# Designing a nanobody against the toxin ParE1/3/4

The target is Toxin ParE1/3/4 from Desulfovibrionaceae: MAKVVLSPEAIEDILSIHQYILERDGFAQAEAILQRLENKVYSLEKLSLRGKFPDELLDFGNSKIREIQEAPWRIFYYPEKDTIFVLAVLDGRRSMADLLLERLME

The starting nanobody, numbered sequentially along its chain: QVQLQESGGGLVQPGGSLRLSCAASGTISNSHLLGWYRQAPGKERELVASIYLDVRTSYAESVEGRFTISRDNVKNTLYLQMNSLKPEDTAMYYCRDRTTNSWGQGTQVTVSS

The predicted pose of the binder on its target:
């Protein structure tokens, strides 16, 4: 099984989601959402090659960044050796190519 | 891989206090999201408190004001100070590094007369 590690930026993404839901729907709902996201993120320990390549990155020659979804959130990750690095957890279907490429280069 | 080990659990009377410790086998960056969870008999494991960047803390509503999460970066240890304990706080308590999905083995806290 691969080791899954969240980048600092992905942690900030998750905490921002938690805060947004907390303000709208309260702590219990925010924690339930975070649990769903974490469960999906750590499913990558067994299923990392099942993610698709993001449509936004097709024109940029991406062969590294993959995505899985826990609707409405998209989880972006890439493998490196025996570790799966989670690069981003983002809401929406707008193009995120510049953000993803920037985070990858960091 | 860093390993986590909880200690400090035990039997305590209602209204009492306990301090749980979670020792790490190596250095964990303060950019890791760390937390304490608990699981009471017949219930699902639930988040009790989390800490990020040493100062960004979050608490379950049922423990806010009574429990305090903290860490000592020199000792590589995560703490949970539990005050004004209630029978409802009886559970197995676990520490977790949420950044790597690493869990400790748990320590039992029992609040009973």
């Amino acid at each position: 099984m691969a080791k899954v590690v969240l980048s600092p930026e992905a942690i900030e993404d998750i905490l921002s989601i938690h805060q947004y839901i907390l303000e709208r729907d309260g702590f219990a709902q925010a924690e339930a959402i975070l649990q769903r996201l974490e469960n999906k993120v750590y499913s990558l320990e067994k299923l990392s090659l099942r993610g698709k390549f993001p449509d936004e990155l097709l024109d940029f020659g991406n062969s590294k960044i993959r995505e899985i979804q826990e609707a409405p959130w998209r989880i972006f990750y890439y493998p490196e050796k025996d570790t799966i690095f989670v690069l981003a957890v983002l809401d929406g279907r707008r193009s995120m190519a510049d953000l993803l490429l920037e985070r990858l280069m960091e | 891989q860093v390993q986590l080990q909880e200690s400090g659990g035990g039997l305590v009377q209602p209204g009492g206090s306990l301090r749980l410790s979670c020792a790490a086998s190596g250095t964990i960056s303060n950019s890791h999201l760390l937390g304490w969870y608990r699981q009471a008999p017949g219930k699902e494991r639930e988040l009790v408190a989390s800490i990020y960047l040493d100062v960004r803390t979050s608490y379950a509503e049922s423990v806010e004001g009574r429990f305090t999460i903290s860490r000592d970066n020199v000792k590589n240890t995560l703490y949970l100070q539990m005050n004004s304990l209630k029978p409802e706080d009886t559970a197995m308590y676990y520490c977790r590094d949420r950044t790597t999905n690493s869990w400790g083995q748990g320590t039992q806290v029992t609040v009973s007369s």

All structures and outcomes here are computed predictions, unconfirmed by experiment.

## The CDR loops and the target's helices

What do R56S and R98T do together? The binder's Arg56 (CDR2) and Arg98 (CDR3) form salt bridges with the target's Glu12 and Glu38 respectively, and Arg98 has a backbone hydrogen bond to target Tyr42. Predicted affinity decreases sharply. No reliable binding geometry emerges, perhaps because short, neutral side chains cannot replace either bridge.

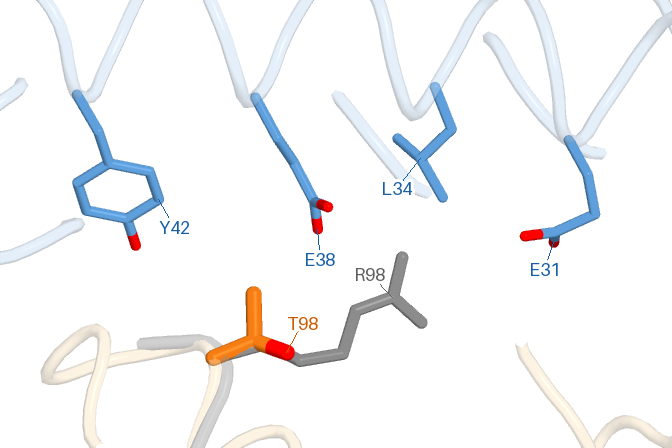
R98T on the earlier pose near Glu31, Glu38 and Tyr42, with the old side chain gray, the new one orange and target residues blue. These views use one predicted model apiece and draw its polar contacts as dashes; the discussion ignores those that don't recur across predictions.

What about L33E with T99S? The binder's Leu33 (CDR1) rests against target Ile11 and Leu15, while Thr99 (CDR3) touches Leu6 and Ile11 and makes backbone hydrogen bonds to Leu6 and Tyr42. The candidate ranks far worse. Its placement is uncertain, and either a charge beside hydrophobic residues or the loss of threonine's methyl could be responsible.

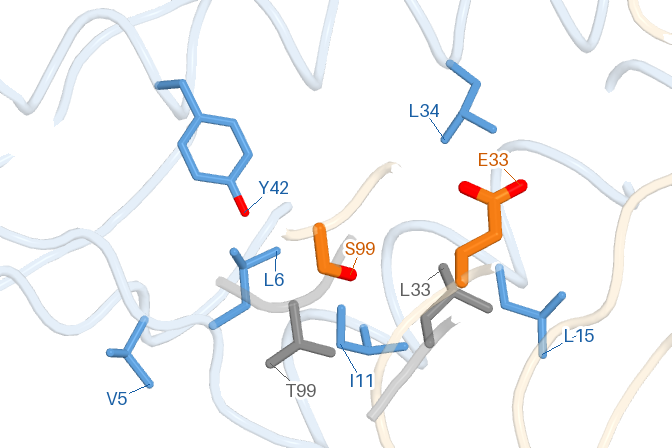
T99S and L33E near target Leu6, Ile11, Leu15 and Tyr42.

How does L33F fare with N101S? These replace the same leucine and the binder's Asn101, a CDR3 residue lying against target Tyr42. The modelled interaction gets weaker. The complex is too uncertain to show whether the larger ring or the shorter serine is at fault.

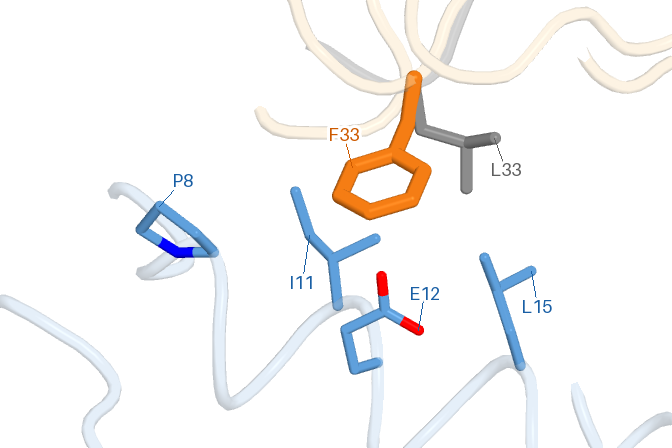
L33F on the earlier pose, near target Ile11 and Leu15.

What follows from R98K and N101Y? Both binder positions meet target Tyr42, and Arg98 also pairs with Glu38. Predicted affinity decreases greatly. No dependable pose remains: lysine keeps the charge but may miss arginine's hydrogen-bonding geometry, or tyrosine may be too bulky.

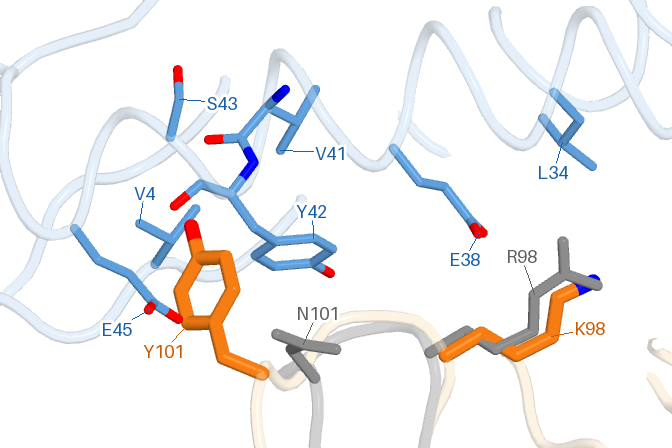
R98K and N101Y on the earlier pose, near target Glu38 and Tyr42.

What does L33T do alone? It puts a smaller, polar residue where the binder's leucine meets target Ile11 and Leu15. The modelled interaction gets much weaker. The nanobody has no clear placement, suggesting that the starting pose relies on leucine's hydrophobic reach.

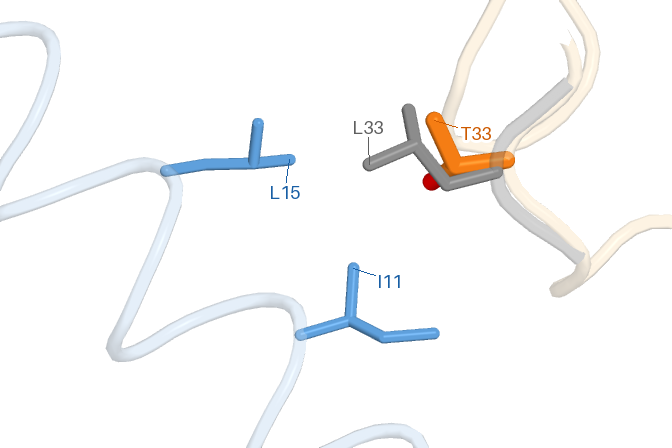
L33T on the earlier pose, beside target Ile11 and Leu15.

And L33F paired with Y59G? Besides changing that leucine, this removes the binder's Tyr59 ring in CDR2, which grazes target Phe27. The candidate ranks far worse. Its pose is unresolved, as with every Leu33 replacement so far, though glycine might also loosen CDR2.

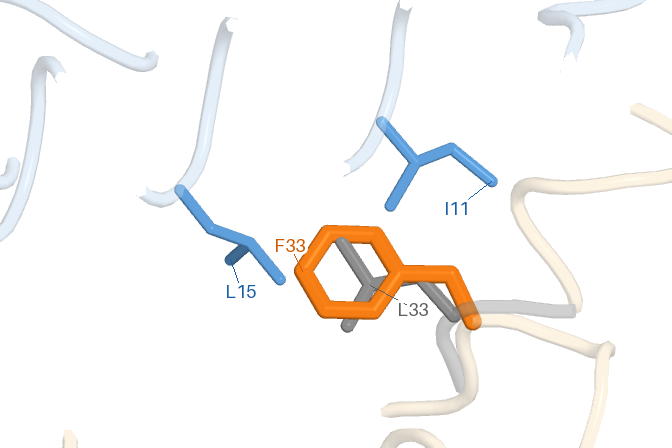
L33F from this pairing on the earlier pose, beside target Ile11 and Leu15.

## CDR1 and CDR2 along the edge of the site

What happens with S31E? The binder's Ser31, in CDR1, only brushes target Ile11. Predicted affinity increases, and this becomes the baseline. Glu31 lightly touches target Pro8 and Ile11, but such faint contacts do not explain the gain.

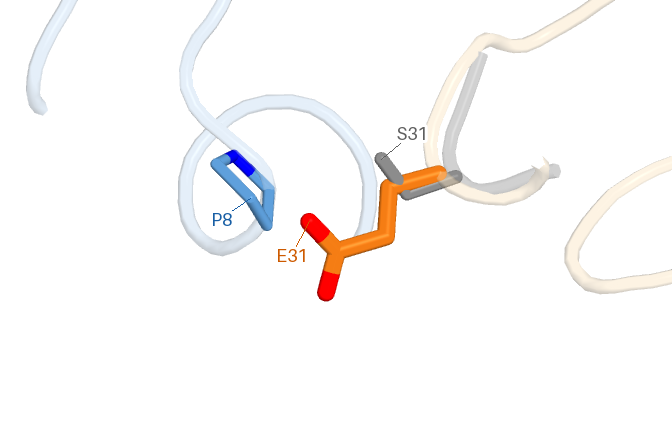
S31E beside target Pro8.

How do E31Q and Y52F compare? The binder's Glu31 skims target Pro8 and Ile11, and its Tyr52 (CDR2) lies against Ile11, Glu12 and Leu15. The candidate ranks worse. Gln31 settles against Pro8 and Phe52 keeps the same neighbours, while binder Glu61 loses contact with target Phe27. Either the missing charge or the missing hydroxyl could matter.

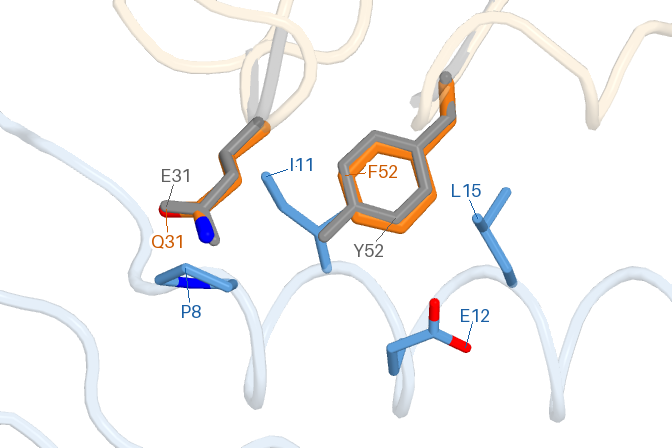
Y52F and E31Q near target Pro8, Ile11, Glu12 and Leu15.

What comes of L53P with S58G? In the binder's CDR2, Leu53 grazes target Glu12 and Ser58 has no consistent partner. The modelled interaction gets stronger, so both mutations join the baseline. The nanobody shifts: Pro53 meets target Leu15, Gly58 skims Phe27, and binder Leu33 leaves Ile11. Binder Tyr52 gives up Ile11 and Leu15 to lie against target His18, hydrogen-bonding to it and to target Glu31. Proline's rigidity and glycine's small size may together favor this arrangement.

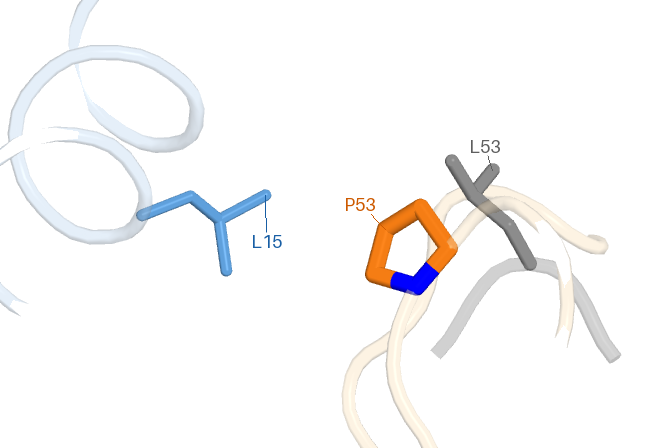
L53P near target Leu15, with the old binder laid onto the new pose.

What is the effect of Y59F? It removes the hydroxyl from a binder ring in marginal contact with target Phe27. Predicted affinity is essentially unchanged, and the baseline keeps tyrosine. Phe59 makes the same light contact, so the hydroxyl appears to contribute little.

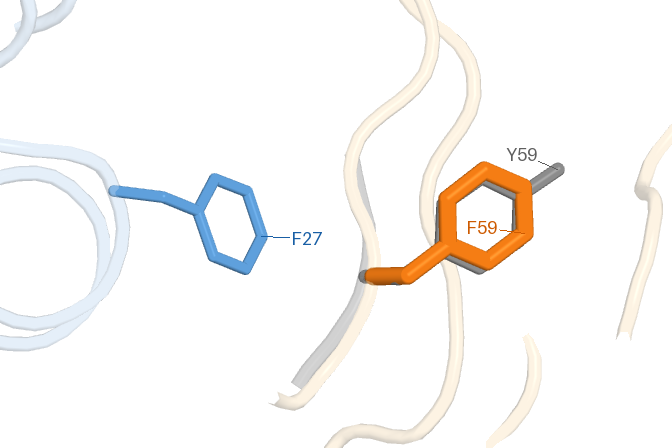
Y59F beside target Phe27.

What do H32Y and L34M change? Neither His32 nor Leu34, both in the binder's CDR1, touches the target consistently. Predicted affinity increases, and both are carried forward. Tyr32 nestles against target Ile11, Ile14, Leu15 and Glu38 and hydrogen-bonds to Glu38, while Met34 has no regular partner. Binder Leu47 gains target Phe27, Leu33 and Pro53 leave Leu15, and Tyr52 loses its bond to target Glu31. Tyrosine's mix of hydrophobic ring and polar tip plausibly drives the gain, although the mutations arrive together.

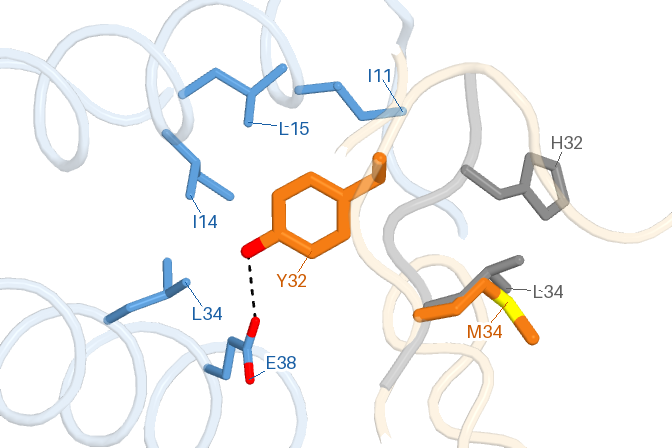
H32Y and L34M, with target Ile11, Ile14, Leu15 and Glu38.

## The aromatic and charged contacts

How does Y52F with R98E rank? The binder's Tyr52 hydrogen-bonds to target His18, and Arg98 now bridges target Glu31 and Glu38. It ranks far worse. No trustworthy pose is found, probably because glutamate repels those acids, though losing the bond to His18 may contribute.

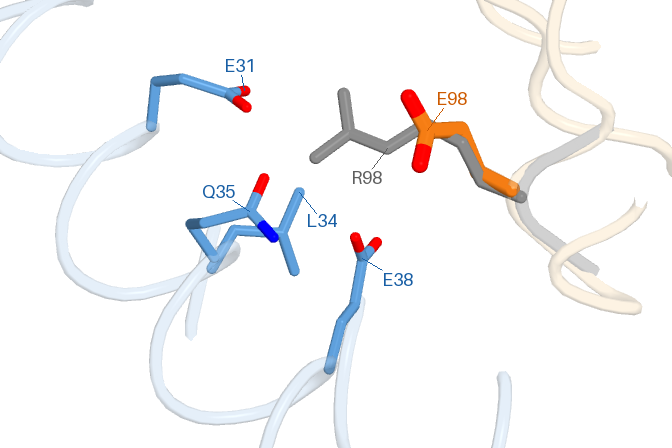
R98E on the earlier pose, near target Glu31 and Glu38.

Where do Y32M and G58L lead? The binder's Tyr32 spans target Ile11, Ile14, Leu15 and Glu38, while Gly58 just brushes Phe27. Predicted affinity decreases steeply. Met32 finds no lasting contact, and Leu58 presses against Phe27. Binder Pro53, Arg98 and Thr99 pick up target Leu15, Leu34 and Ile11 respectively, apparently too little to offset the lost ring or the added bulk.

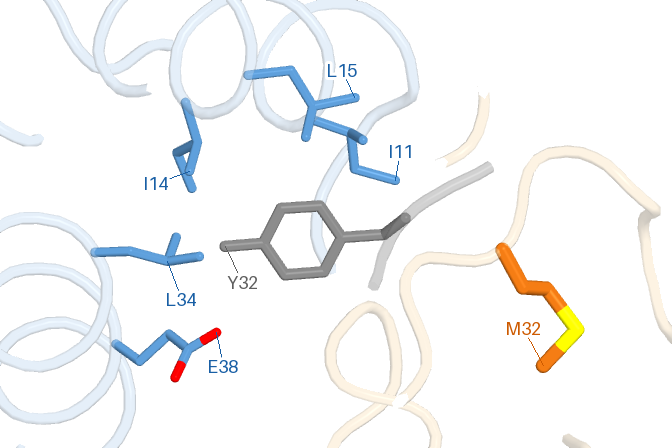
Y32M near target Ile11, Ile14, Leu15 and Glu38.

What about S50G with Y59W? Both of these binder CDR2 residues skim target Phe27, and Ser50 also grazes target Glu31. The modelled interaction gets weaker. Gly50 loses contact and Trp59 remains peripheral. Binder Leu33 regains Leu15 and Tyr52 reaches Phe27 and target Glu31, but Tyr32 lets go of Ile14 and Glu38, which may be the greater cost.

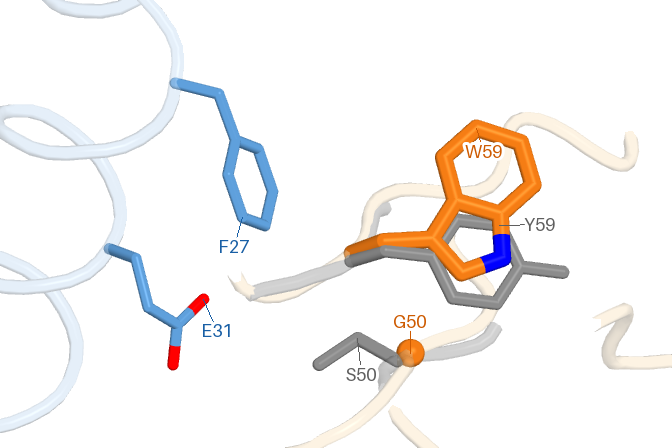
Y59W and S50G near target Phe27 and Glu31.

What results from Y32F and S50W? The binder loses the Tyr32 hydroxyl that bonds to target Glu38, and gains a large ring where Ser50 skims target Phe27 and Glu31. The candidate ranks far worse. With the pose undetermined, the lost hydrogen bond and crowding by tryptophan are both possible causes.

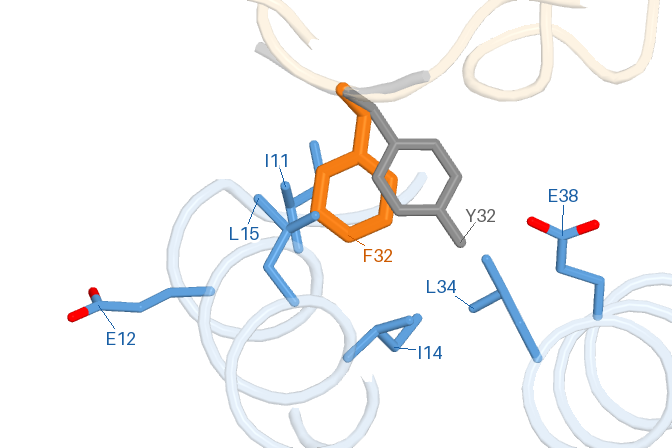
Y32F on the earlier pose, near target Ile11, Ile14, Leu15 and Glu38.

How do R56K and G58S fare? The binder's Arg56 now hydrogen-bonds to target Gln19, and Gly58 sits close to Phe27. The modelled interaction gets much weaker. Lys56 only grazes Gln19, Ser58 leans on Phe27, and binder Tyr32 loses Ile14, Leu15 and its bond to Glu38. Pro53, Arg98 and Thr99 gain the same contacts as in the candidate with G58L, hinting that a side chain at 58 displaces the nanobody, though lysine may share the blame.

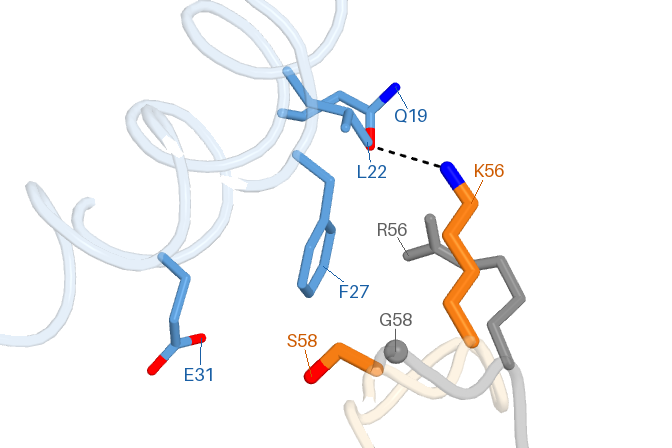
R56K and G58S near target Gln19 and Phe27.

What does Y32E do by itself? It puts an acid where the binder's tyrosine meets target Ile11, Ile14, Leu15 and Glu38. Predicted affinity decreases. Glu32 holds no stable contact, while binder Tyr52, Pro53 and Arg98 gain target Glu31, Leu15 and Leu34 respectively. A negative charge probably suits neither the hydrophobic patch nor Glu38.

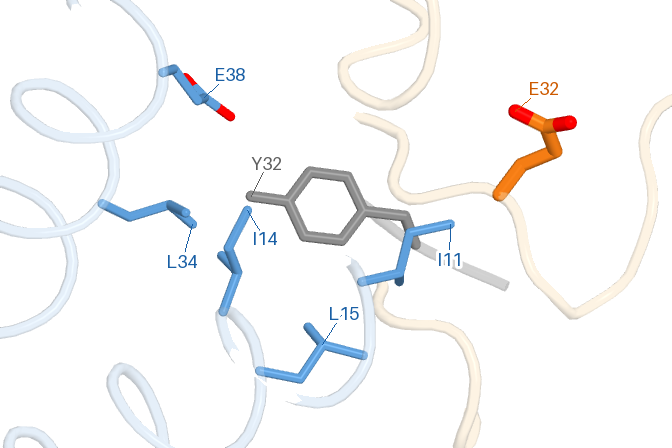
Y32E near target Ile11, Ile14, Leu15 and Glu38.

## The whole interface

The best design carries S31E, H32Y, L34M, L53P and S58G. It ranks far better than the start, and its interface is predicted with confidence.

Its sequence: QVQLQESGGGLVQPGGSLRLSCAASGTISNEYLMGWYRQAPGKERELVASIYPDVRTGYAESVEGRFTISRDNVKNTLYLQMNSLKPEDTAMYYCRDRTTNSWGQGTQVTVSS

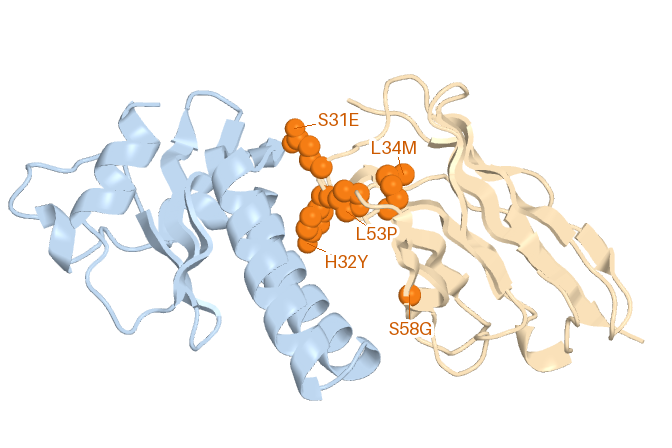
The final complex, with the target pale blue, the binder pale orange and side chains that differ from the start as orange spheres.

The predictions favor a tyrosine at binder position 32, with its ring against target Ile11, Ile14 and Leu15 and its hydroxyl at Glu38. They also favor positive charge opposite the target's helical acids, with Arg96 pairing with Glu38 and Arg98 with both Glu31 and Glu38. Around these, the binder's Tyr52 and Arg56 hydrogen-bond to His18 and Gln19, framework Leu47 covers target Phe27 and Glu31, and CDR3 holds Tyr42 through backbone hydrogen bonds and Asn101.

The clearest changes to avoid are an acid at binder position 32 and, in the starting pose, threonine in place of Leu33. Paired mutations argue more tentatively against replacing Arg56, Arg98 or Tyr52, or adding bulk at 50 or 58.